Interviewer: A tryptophan sits among the strands of this site on the C2 domain of human tandem C2 domains nuclear protein. The target sequence is: DFGRLNVKLFYNSSVEQIWITVLQCRDLSWPSSYGDTPTVSIKGILTLPKPVHFKSSAKEGSNAIEFMETFVFAIKLQNLQTVRLVFKIQTQTPRKKTIGECSMSLRTLSTQEMDYSLDI

The binder is a nanobody, which starts as: QWQLVESGGGLVQAGGSLRLSCTASGFTISDYMMGWYRQTAGNEREWVAFIIDDDRISYADSVKGRFTISRDNAKNTVYLQMNSLKPEDTAVYYCATVPLDSGGPLSWGQGTPVTVSS

Modelled complex:
């Protein structure tokens, strides 16, 4: 258990878009082998037949990292019924490395804004 | 060069009105979702309103009935008419955009500050 990733999801049915906000990582436990303060980004993947990829800006690593970045995709709700949202927590410096991963099903995606806390 | 430039912010008394403008250059706004977010110090940006076209407009609950988003494609400009302003509307207002076809991260302007005094 490396920590938690907080995200906000909203399916805006009036415009048929999924809005994904990467809020923050919290309670991160850095392995001693990482040394000091790598930069970190969050890579997201919607697992459609043609996958949709997105990536946050890189932030200085710490026990809690705020991103506060929103990604918007036009996708019909019915096309999300079998889709997972996968997040990979990646260092960018000193080198690119995936250090954690979490995911969630979008089968019951809400038409109201909902916060989620995902265990890494 | 691709740009969003906000204007129209300022200081206004509670109950007053302001009209914000966001002019785009380097792209055609009709191919994009255009919108407004706002941010107070220490808080996440919150969406306010967005427009795809005249039939697809959405507002946050906190501003419904008071704010109106519109666009002028000929001027490549989106507007936010803010009426019945309250002190809690005090924030930096950001124009935001994303391509309709590809989606992706929201792109932002530099923001225009609005202060509503009681």
């Amino acid at each position: 258990d490396f920590g938690r990733l907080n995200v906000k999801l909203f399916y805006n049915s009036s415009v048929e878009q999924i809005w994904i906000t990467v809020l923050q990582c919290r309670d991160l436990s850095w392995p001693s082998s990482y040394g000091d303060t790598p930069t970190v980004s969050i890579k997201g993947i919607l697992t459609l037949p043609k996958p949709v990829h997105f990536k946050s800006s890189a932030k200085e690593g710490s026990n809690a990292i705020e991103f506060m970045e929103t990604f918007v995709f036009a996708i019909k709700l019915q096309n999300l019924q079998t889709v997972r949202l996968v997040f990979k927590i990646q260092t960018q410096t000193p080198r690119k490395k995936t250090i954690g991963e979490c995911s969630m099903s979008l089968r019951t995606l809400s038409t109201q804004e909902m916060d989620y806390s995902l265990d890494i | 060069q691709w740009q969003l430039v906000e204007s129209g912010g300022g200081l206004v008394q509670a109950g007053g009105s302001l009209r914000l403008s966001c002019t785009a250059s380097g792209f055609t706004i009709s191919d994009y979702m255009m919108g407004w977010y706002r941010q107070t110090a220490g808080n996440e940006r919150e969406w306010v309103a967005f427009i795809i076209d005249d039939d697809r407009i959405s507002y946050a609950d906190s501003v419904k009935g008071r704010f109106t988003i519109s666009r002028d494609n000929a001027k490549n400009t989106v507007y936010l008419q803010m009426n019945s302003l309250k002190p809690e509307d005090t924030a930096v207002y950001y124009c935001a955009t994303v391509p309709l076809d590809s989606g992706g991260p929201l792109s932002w302007g530099q923001g225009t500050p609005v202060t509503v005094s009681s």

With each chain numbered sequentially, not by an antibody scheme, how do they meet?

Designer: The structures and binding outcomes here are all computational estimates, and none has been measured. That tryptophan, target Trp19, lies against the binder's framework Trp47 and Phe50. In CDR3, binder Gly104 and Leu106 form backbone hydrogen bonds with target Val72 and Thr70, while Pro105 between them rests on target Phe71. CDR1 reaches target Gln17, and CDR2 reaches target Val15.

Interviewer: What does Arg56Ser/Pro105Val do to the binder?

Designer: It ranks far worse than the start. The edits replace a CDR2 arginine that grazes target Ser14 and Val15, and the proline ring on Phe71. No reliable pose emerges, and neither edit can be blamed individually.

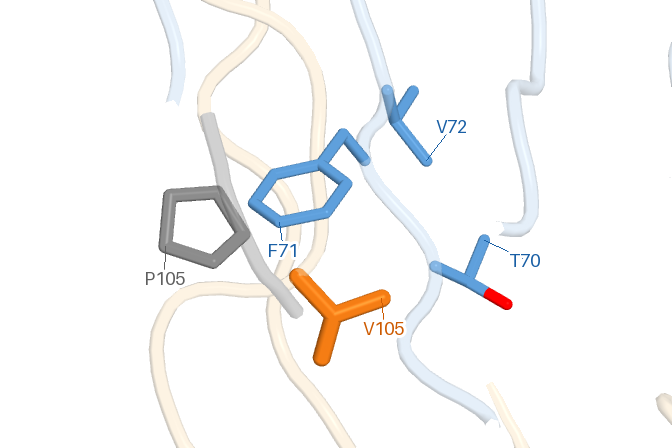
Pro105Val overlaid on the earlier pose, with the old side chain gray, the new one orange, and target Thr70, Phe71 and Val72 blue. Each close-up shows one of several predicted models, with close polar atoms joined by dashes; the text goes by what most predictions agree on, which may be fewer bonds.

Interviewer: And Gly103Pro/Gly104Ala?

Designer: The modelled interface deteriorates sharply, leaving the binder's placement uncertain. Originally Gly103 skims target Val72 and Phe73, and Gly104 bonds to the Val72 backbone. Both replacements restrict backbone angles, which may prevent that pairing.

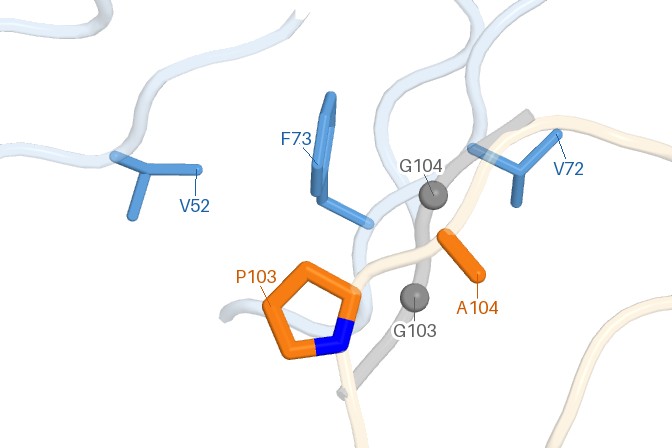
Gly103Pro/Gly104Ala beside target Val52, Val72 and Phe73.

Interviewer: How does Val98Gly/Ser102Tyr fare?

Designer: The predicted effect is strongly negative, with no dependable pose. Glycine removes the CDR3 side chain resting on target Val72, while tyrosine adds a large ring where serine only brushes target Phe73. Lost packing or crowding could be responsible.

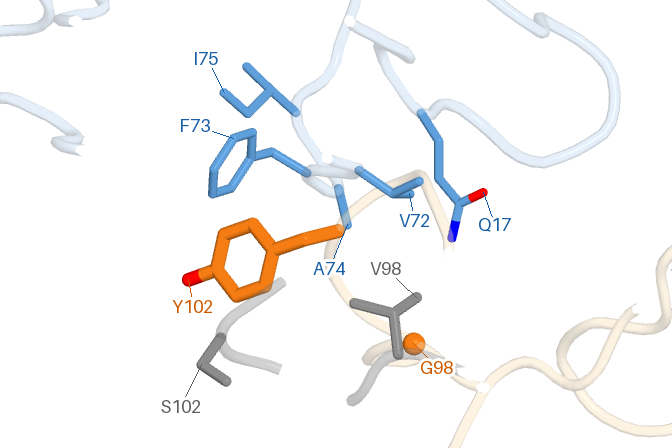
Val98Gly/Ser102Tyr overlaid on the earlier pose, near target Val72, Phe73 and Ala74.

Interviewer: What about Met33Lys/Leu100Tyr/Gly103Met/Gly104Trp?

Designer: This variant ranks far worse and cannot be placed reliably. In the start, binder Met33 lies against target Gln17, and Leu100 just reaches target Ala74. Replacing both glycines with bulky residues beside the target strand may be disruptive, but four simultaneous edits obscure the cause.

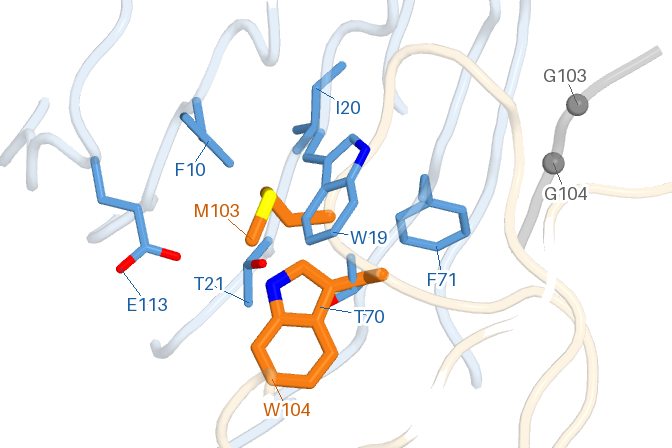
Gly103Met/Gly104Trp overlaid on the earlier pose, near target Phe10, Trp19, Thr70 and Phe71.

Interviewer: And Pro105Ile alone?

Designer: It is predicted to be strongly deleterious. Proline's contact with target Phe71 gives way to an uncertain pose, so hydrophobicity alone is insufficient here. Isoleucine branches close to the backbone and may fit poorly between the two hydrogen-bonded binder residues, as may the earlier valine.

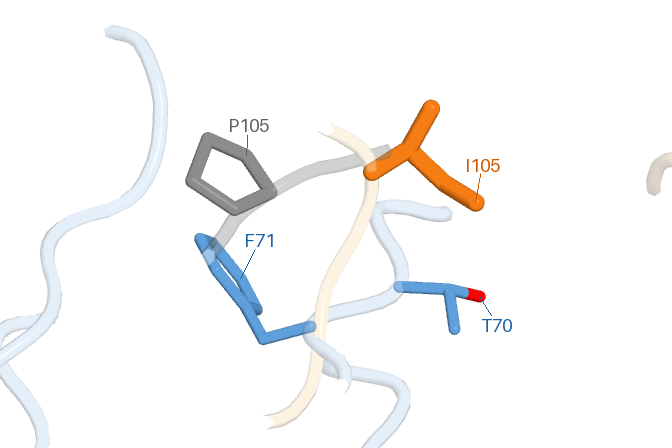
Pro105Ile overlaid on the earlier pose, beside target Thr70 and Phe71.

Interviewer: What happens with Thr28Ser/Ile52Thr/Ile57Thr/Pro99Leu?

Designer: The modelled interface deteriorates greatly, and no clear arrangement remains. Of these binder residues, only Ile52 has a steady contact, with target Val15. The other edits might alter loop shape, but the contacts don't settle it.

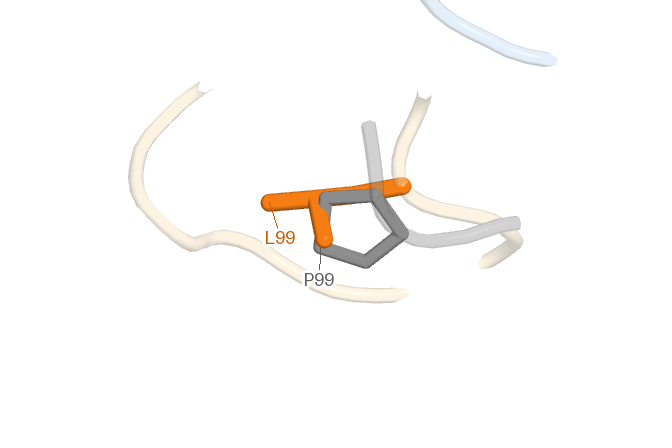
Pro99Leu overlaid on the earlier pose, with no target residue near enough to draw.

Interviewer: How about Gly104Glu/Pro105Gln?

Designer: It ranks worse, with no trustworthy pose. Polar side chains replace the glycine bonded to target Val72 and the proline on target Phe71. Changing both could reshape this stretch of CDR3.

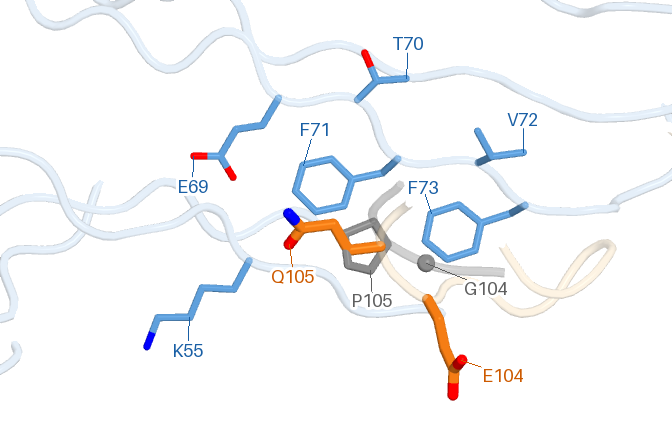
Gly104Glu/Pro105Gln overlaid on the earlier pose, near target Glu69, Phe71 and Val72.

Interviewer: What does Ile52Leu do?

Designer: It is predicted to be neutral, so the start remains the current lead. Leucine covers target Val15 as isoleucine does, suggesting some tolerance of shape. Binder Arg56 also gains a salt bridge with target Glu16, without a clear overall benefit.

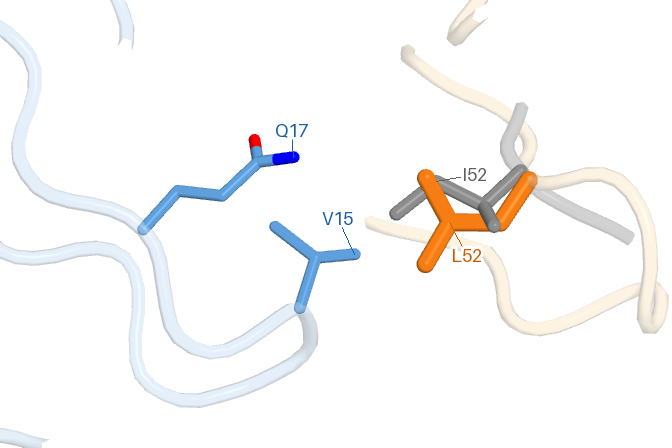
Ile52Leu beside target Val15 and Gln17.

Interviewer: And Val98Pro?

Designer: The predicted effect is strongly negative. Valine sits against target Val72, whereas the proline variant has no settled placement. Proline removes a backbone NH and constrains the chain, so it may distort the base of CDR3 as well as alter the packing.

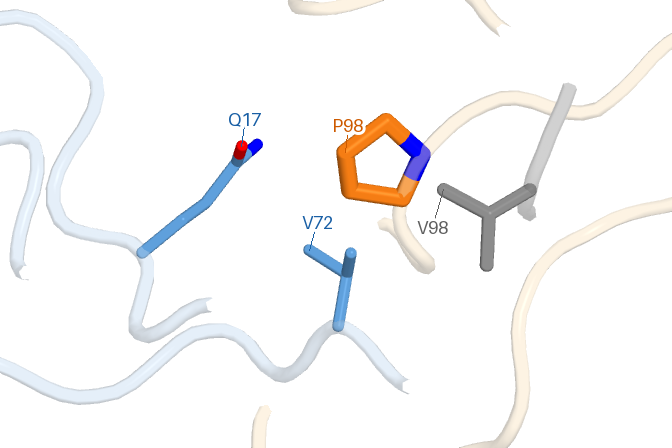
Val98Pro near target Gln17 and Val72.

Interviewer: What comes of Met33Ser?

Designer: The modelled interface improves greatly, and this variant becomes the current lead. Methionine simply leans on target Gln17, while serine hydrogen-bonds to it. A short hydroxyl side chain probably suits that polar amide better than a long, largely nonpolar one.

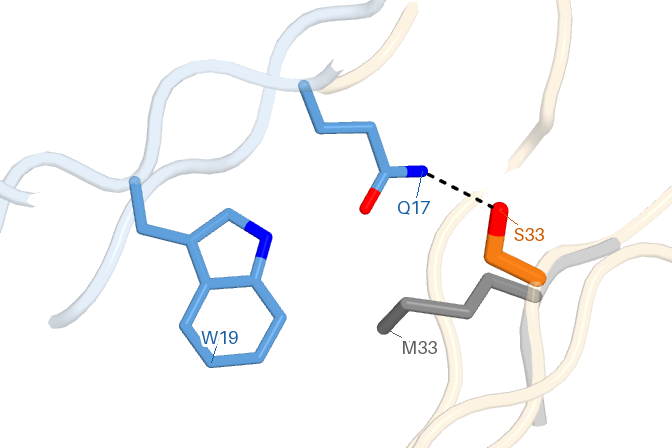
Met33Ser near target Gln17 and Trp19.

Interviewer: From there, what about Ser33Thr/Ile57Leu?

Designer: It ranks far worse than the current lead, and its pose is unresolved. Threonine keeps a hydroxyl, but its extra methyl might hinder the bond to target Gln17. Binder Ile57, which grazes target Ser14 and Val15, changes too, so that explanation is tentative.

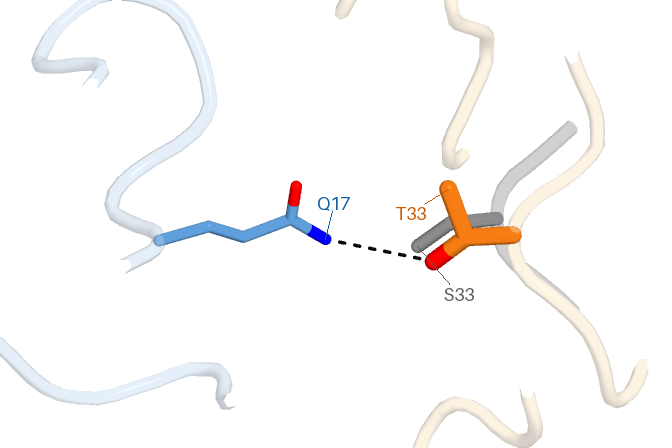
Ser33Thr beside target Gln17.

Interviewer: And Ser33Met/Ile52Thr/Asp101Arg/Pro105Arg?

Designer: The combination is predicted to be deleterious. Methionine trades the hydrogen bond to target Gln17 for packing. Binder Thr52 still meets target Val15, and position 101 still has no steady contact. Binder Arg105 keeps target Phe71 and adds a salt bridge to Glu69, while binder Arg56 engages target Val15 and Glu16. Losing serine plausibly outweighs those gains.

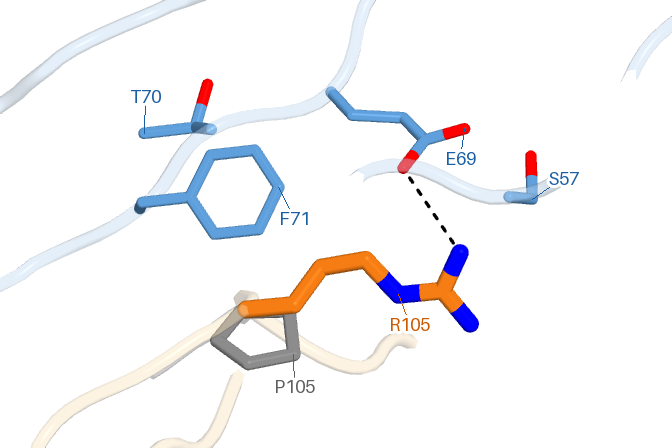
Pro105Arg near target Glu69, Thr70 and Phe71.

Interviewer: How does Ser33Gln/Arg56Ile/Ser58Thr/Val98Ile compare?

Designer: The modelled interface deteriorates badly, with no convincing placement. In the current lead, Ser33 and Ser58 hydrogen-bond to target Gln17 and Asn12, Val98 meets target Val72, and Arg56 skims the target's Val15 loop. Enlarging the first three could crowd their contacts, though none is isolated.

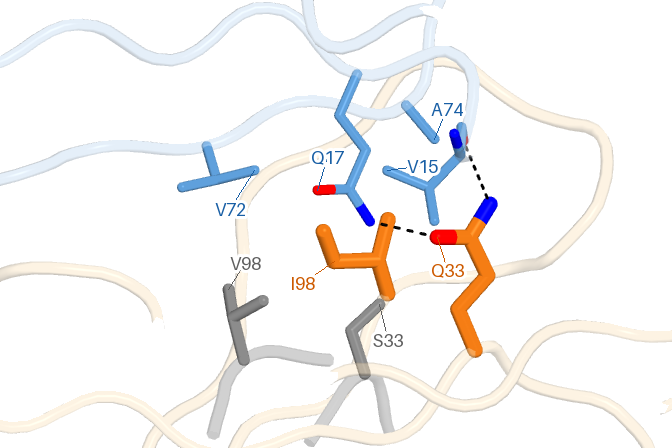
Ser33Gln/Val98Ile near target Val15, Gln17, Val72 and Ala74.

Interviewer: What about Ile57Val/Ser102Leu?

Designer: It ranks far worse and lacks a reliable pose. Binder Ile57 only brushes target Ser14 and Val15, as binder Ser102 does target Phe73. Such light contacts don't explain so large a loss.

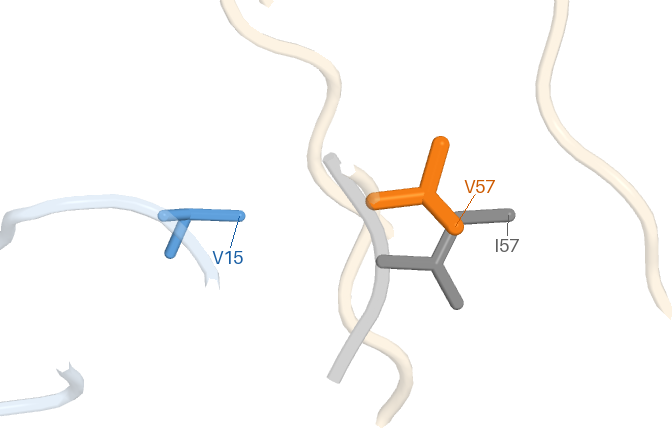
Ile57Val beside target Val15.

Interviewer: And Ser33Gly/Ile52Glu/Gly104Leu/Leu106Tyr?

Designer: The predicted effect is strongly negative, and the new contacts are uncertain. The variant removes the hydroxyl bonded to target Gln17, puts a charge by nonpolar target Val15, and enlarges both residues paired with the target strand. Any of these could contribute.

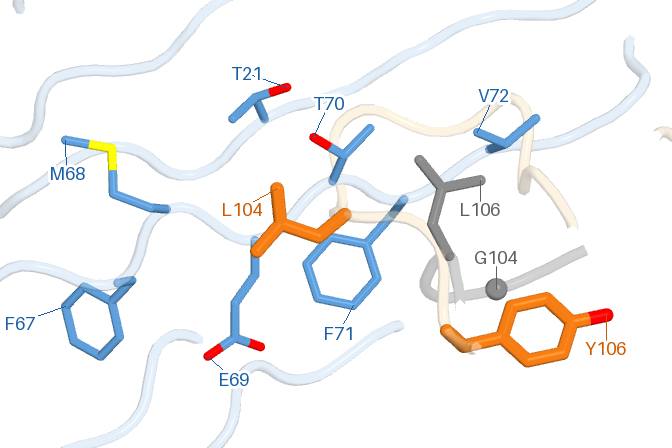
Gly104Leu/Leu106Tyr overlaid on the earlier pose, near target Thr70, Phe71 and Val72.

Interviewer: What happens with Asp55Ser/Arg56Lys?

Designer: The pair is predicted to be beneficial, and both edits join Ser33 in the current lead. Where arginine only skims target Ser14 and Val15, lysine forms a salt bridge with target Glu16. Binder position 55 has no steady contact before or after, although removing its negative charge might ease the approach to that glutamate. Their shares can't be separated.

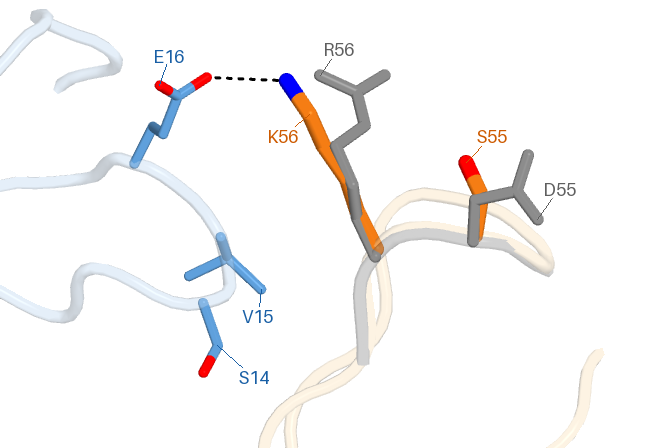
Asp55Ser/Arg56Lys near target Ser14, Val15 and Glu16.

Interviewer: And Pro105Asp?

Designer: The modelled interface deteriorates. Aspartate keeps proline's contact with target Phe71 but brings a negative charge close to target Glu69. Repulsion between the two carboxylates is a likely cause.

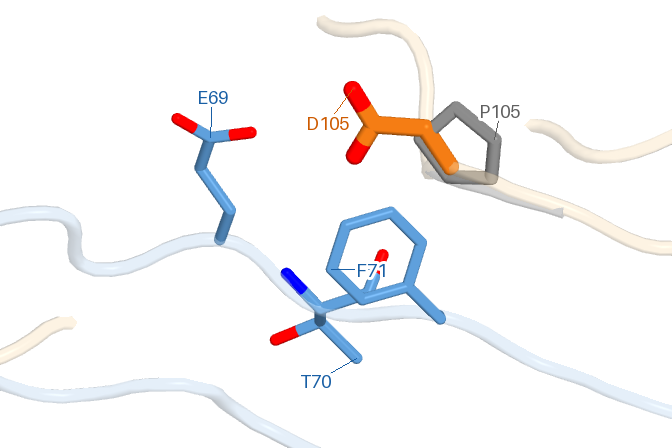
Pro105Asp beside target Glu69, Thr70 and Phe71.

Interviewer: How does Ser30Thr/Ile52Val/Leu100Ile/Pro105Arg fare?

Designer: It ranks better, and all four edits enter the current lead. Arginine preserves the contact with target Phe71 while lying along Glu69 and forming a salt bridge with it. Binder Val52 still meets target Val15, now joined by binder Lys56. Binder position 30 remains without a steady contact, and position 100 still grazes target Ala74. Given the aspartate result, charge pairing is an attractive explanation, but arginine is never tested alone, and it also appears in the poorer variant that restores Met33.

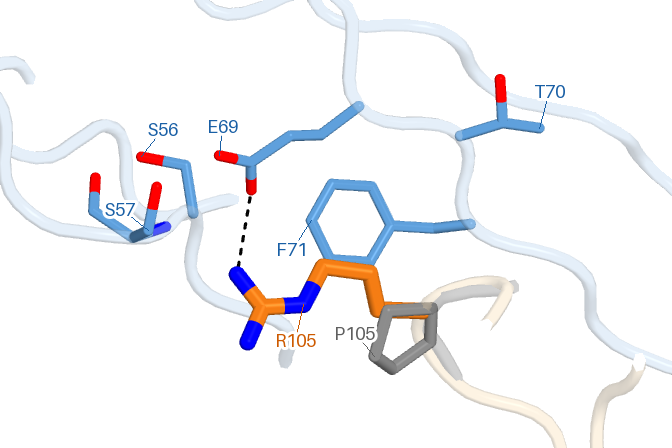
Pro105Arg near target Ser56, Ser57, Glu69 and Phe71.

Interviewer: What about Ser33Arg/Ser102Glu/Arg105Leu/Leu106Tyr?

Designer: That is predicted to be strongly deleterious, with no well-defined pose. It replaces the serine bonded to target Gln17 and the arginine paired with target Glu69. It also adds charge near target Phe73 and bulk by Thr70 and Val72, so several causes are plausible.

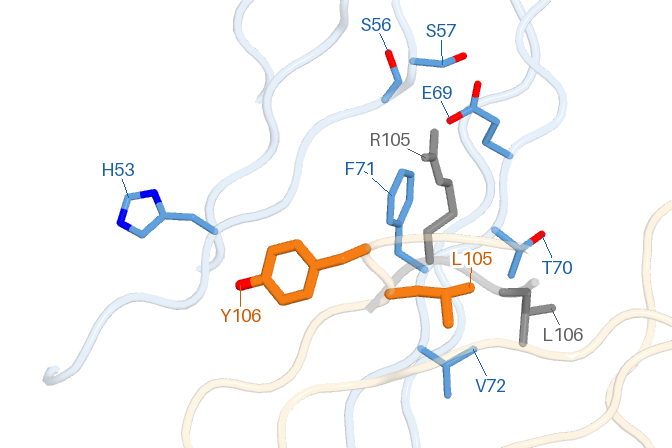
Arg105Leu/Leu106Tyr overlaid on the earlier pose, near target Glu69, Thr70, Phe71 and Val72.

Interviewer: Which design comes out best overall?

Designer: The one carrying Ser30Thr/Met33Ser/Ile52Val/Asp55Ser/Arg56Lys/Leu100Ile/Pro105Arg. It ranks far better than the start, and its interface is confidently predicted. Its sequence is: QWQLVESGGGLVQAGGSLRLSCTASGFTITDYSMGWYRQTAGNEREWVAFIVDDSKISYADSVKGRFTISRDNAKNTVYLQMNSLKPEDTAVYYCATVPIDSGGRLSWGQGTPVTVSS

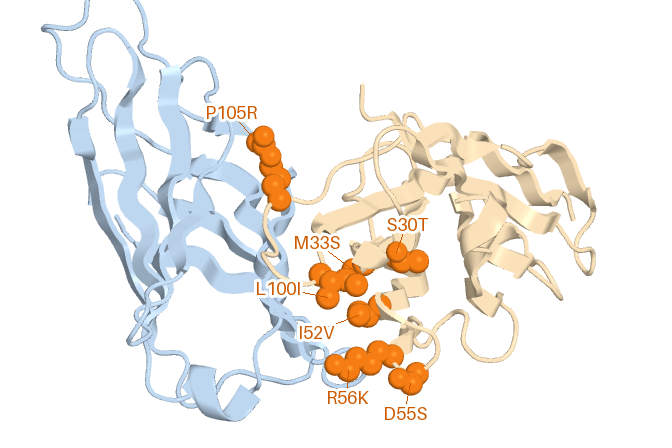
The final complex, with the target pale blue, the binder pale orange, and side chains that differ from the start as orange spheres.

Interviewer: So what does this target want from a binder?

Designer: The predictions favor serine at binder position 33, hydrogen-bonded to target Gln17, the only gain traced to a single edit. They also favor positive side chains facing the target's glutamates, with binder Lys56 at Glu16 and binder Arg105 at Glu69, though both arrive with other edits.

Around these, the favored design keeps Gly104 and Leu106 paired with the target backbone, Val98 against target Val72, and an aliphatic residue at binder position 52 on target Val15. Binder Ser58 bonds to target Asn12. In the framework, Trp47 and Phe50 cover target Trp19, and Glu44 pairs with target Lys8 despite lying near target Asp115, but no variant tests those three positions.

On the binder, the predictions argue against aspartate or isoleucine at 105, proline at 98, and methionine at 33. Replacing Gly103 or Gly104, or enlarging Ser102 or Leu106, also looks risky, though that evidence comes only from combined edits.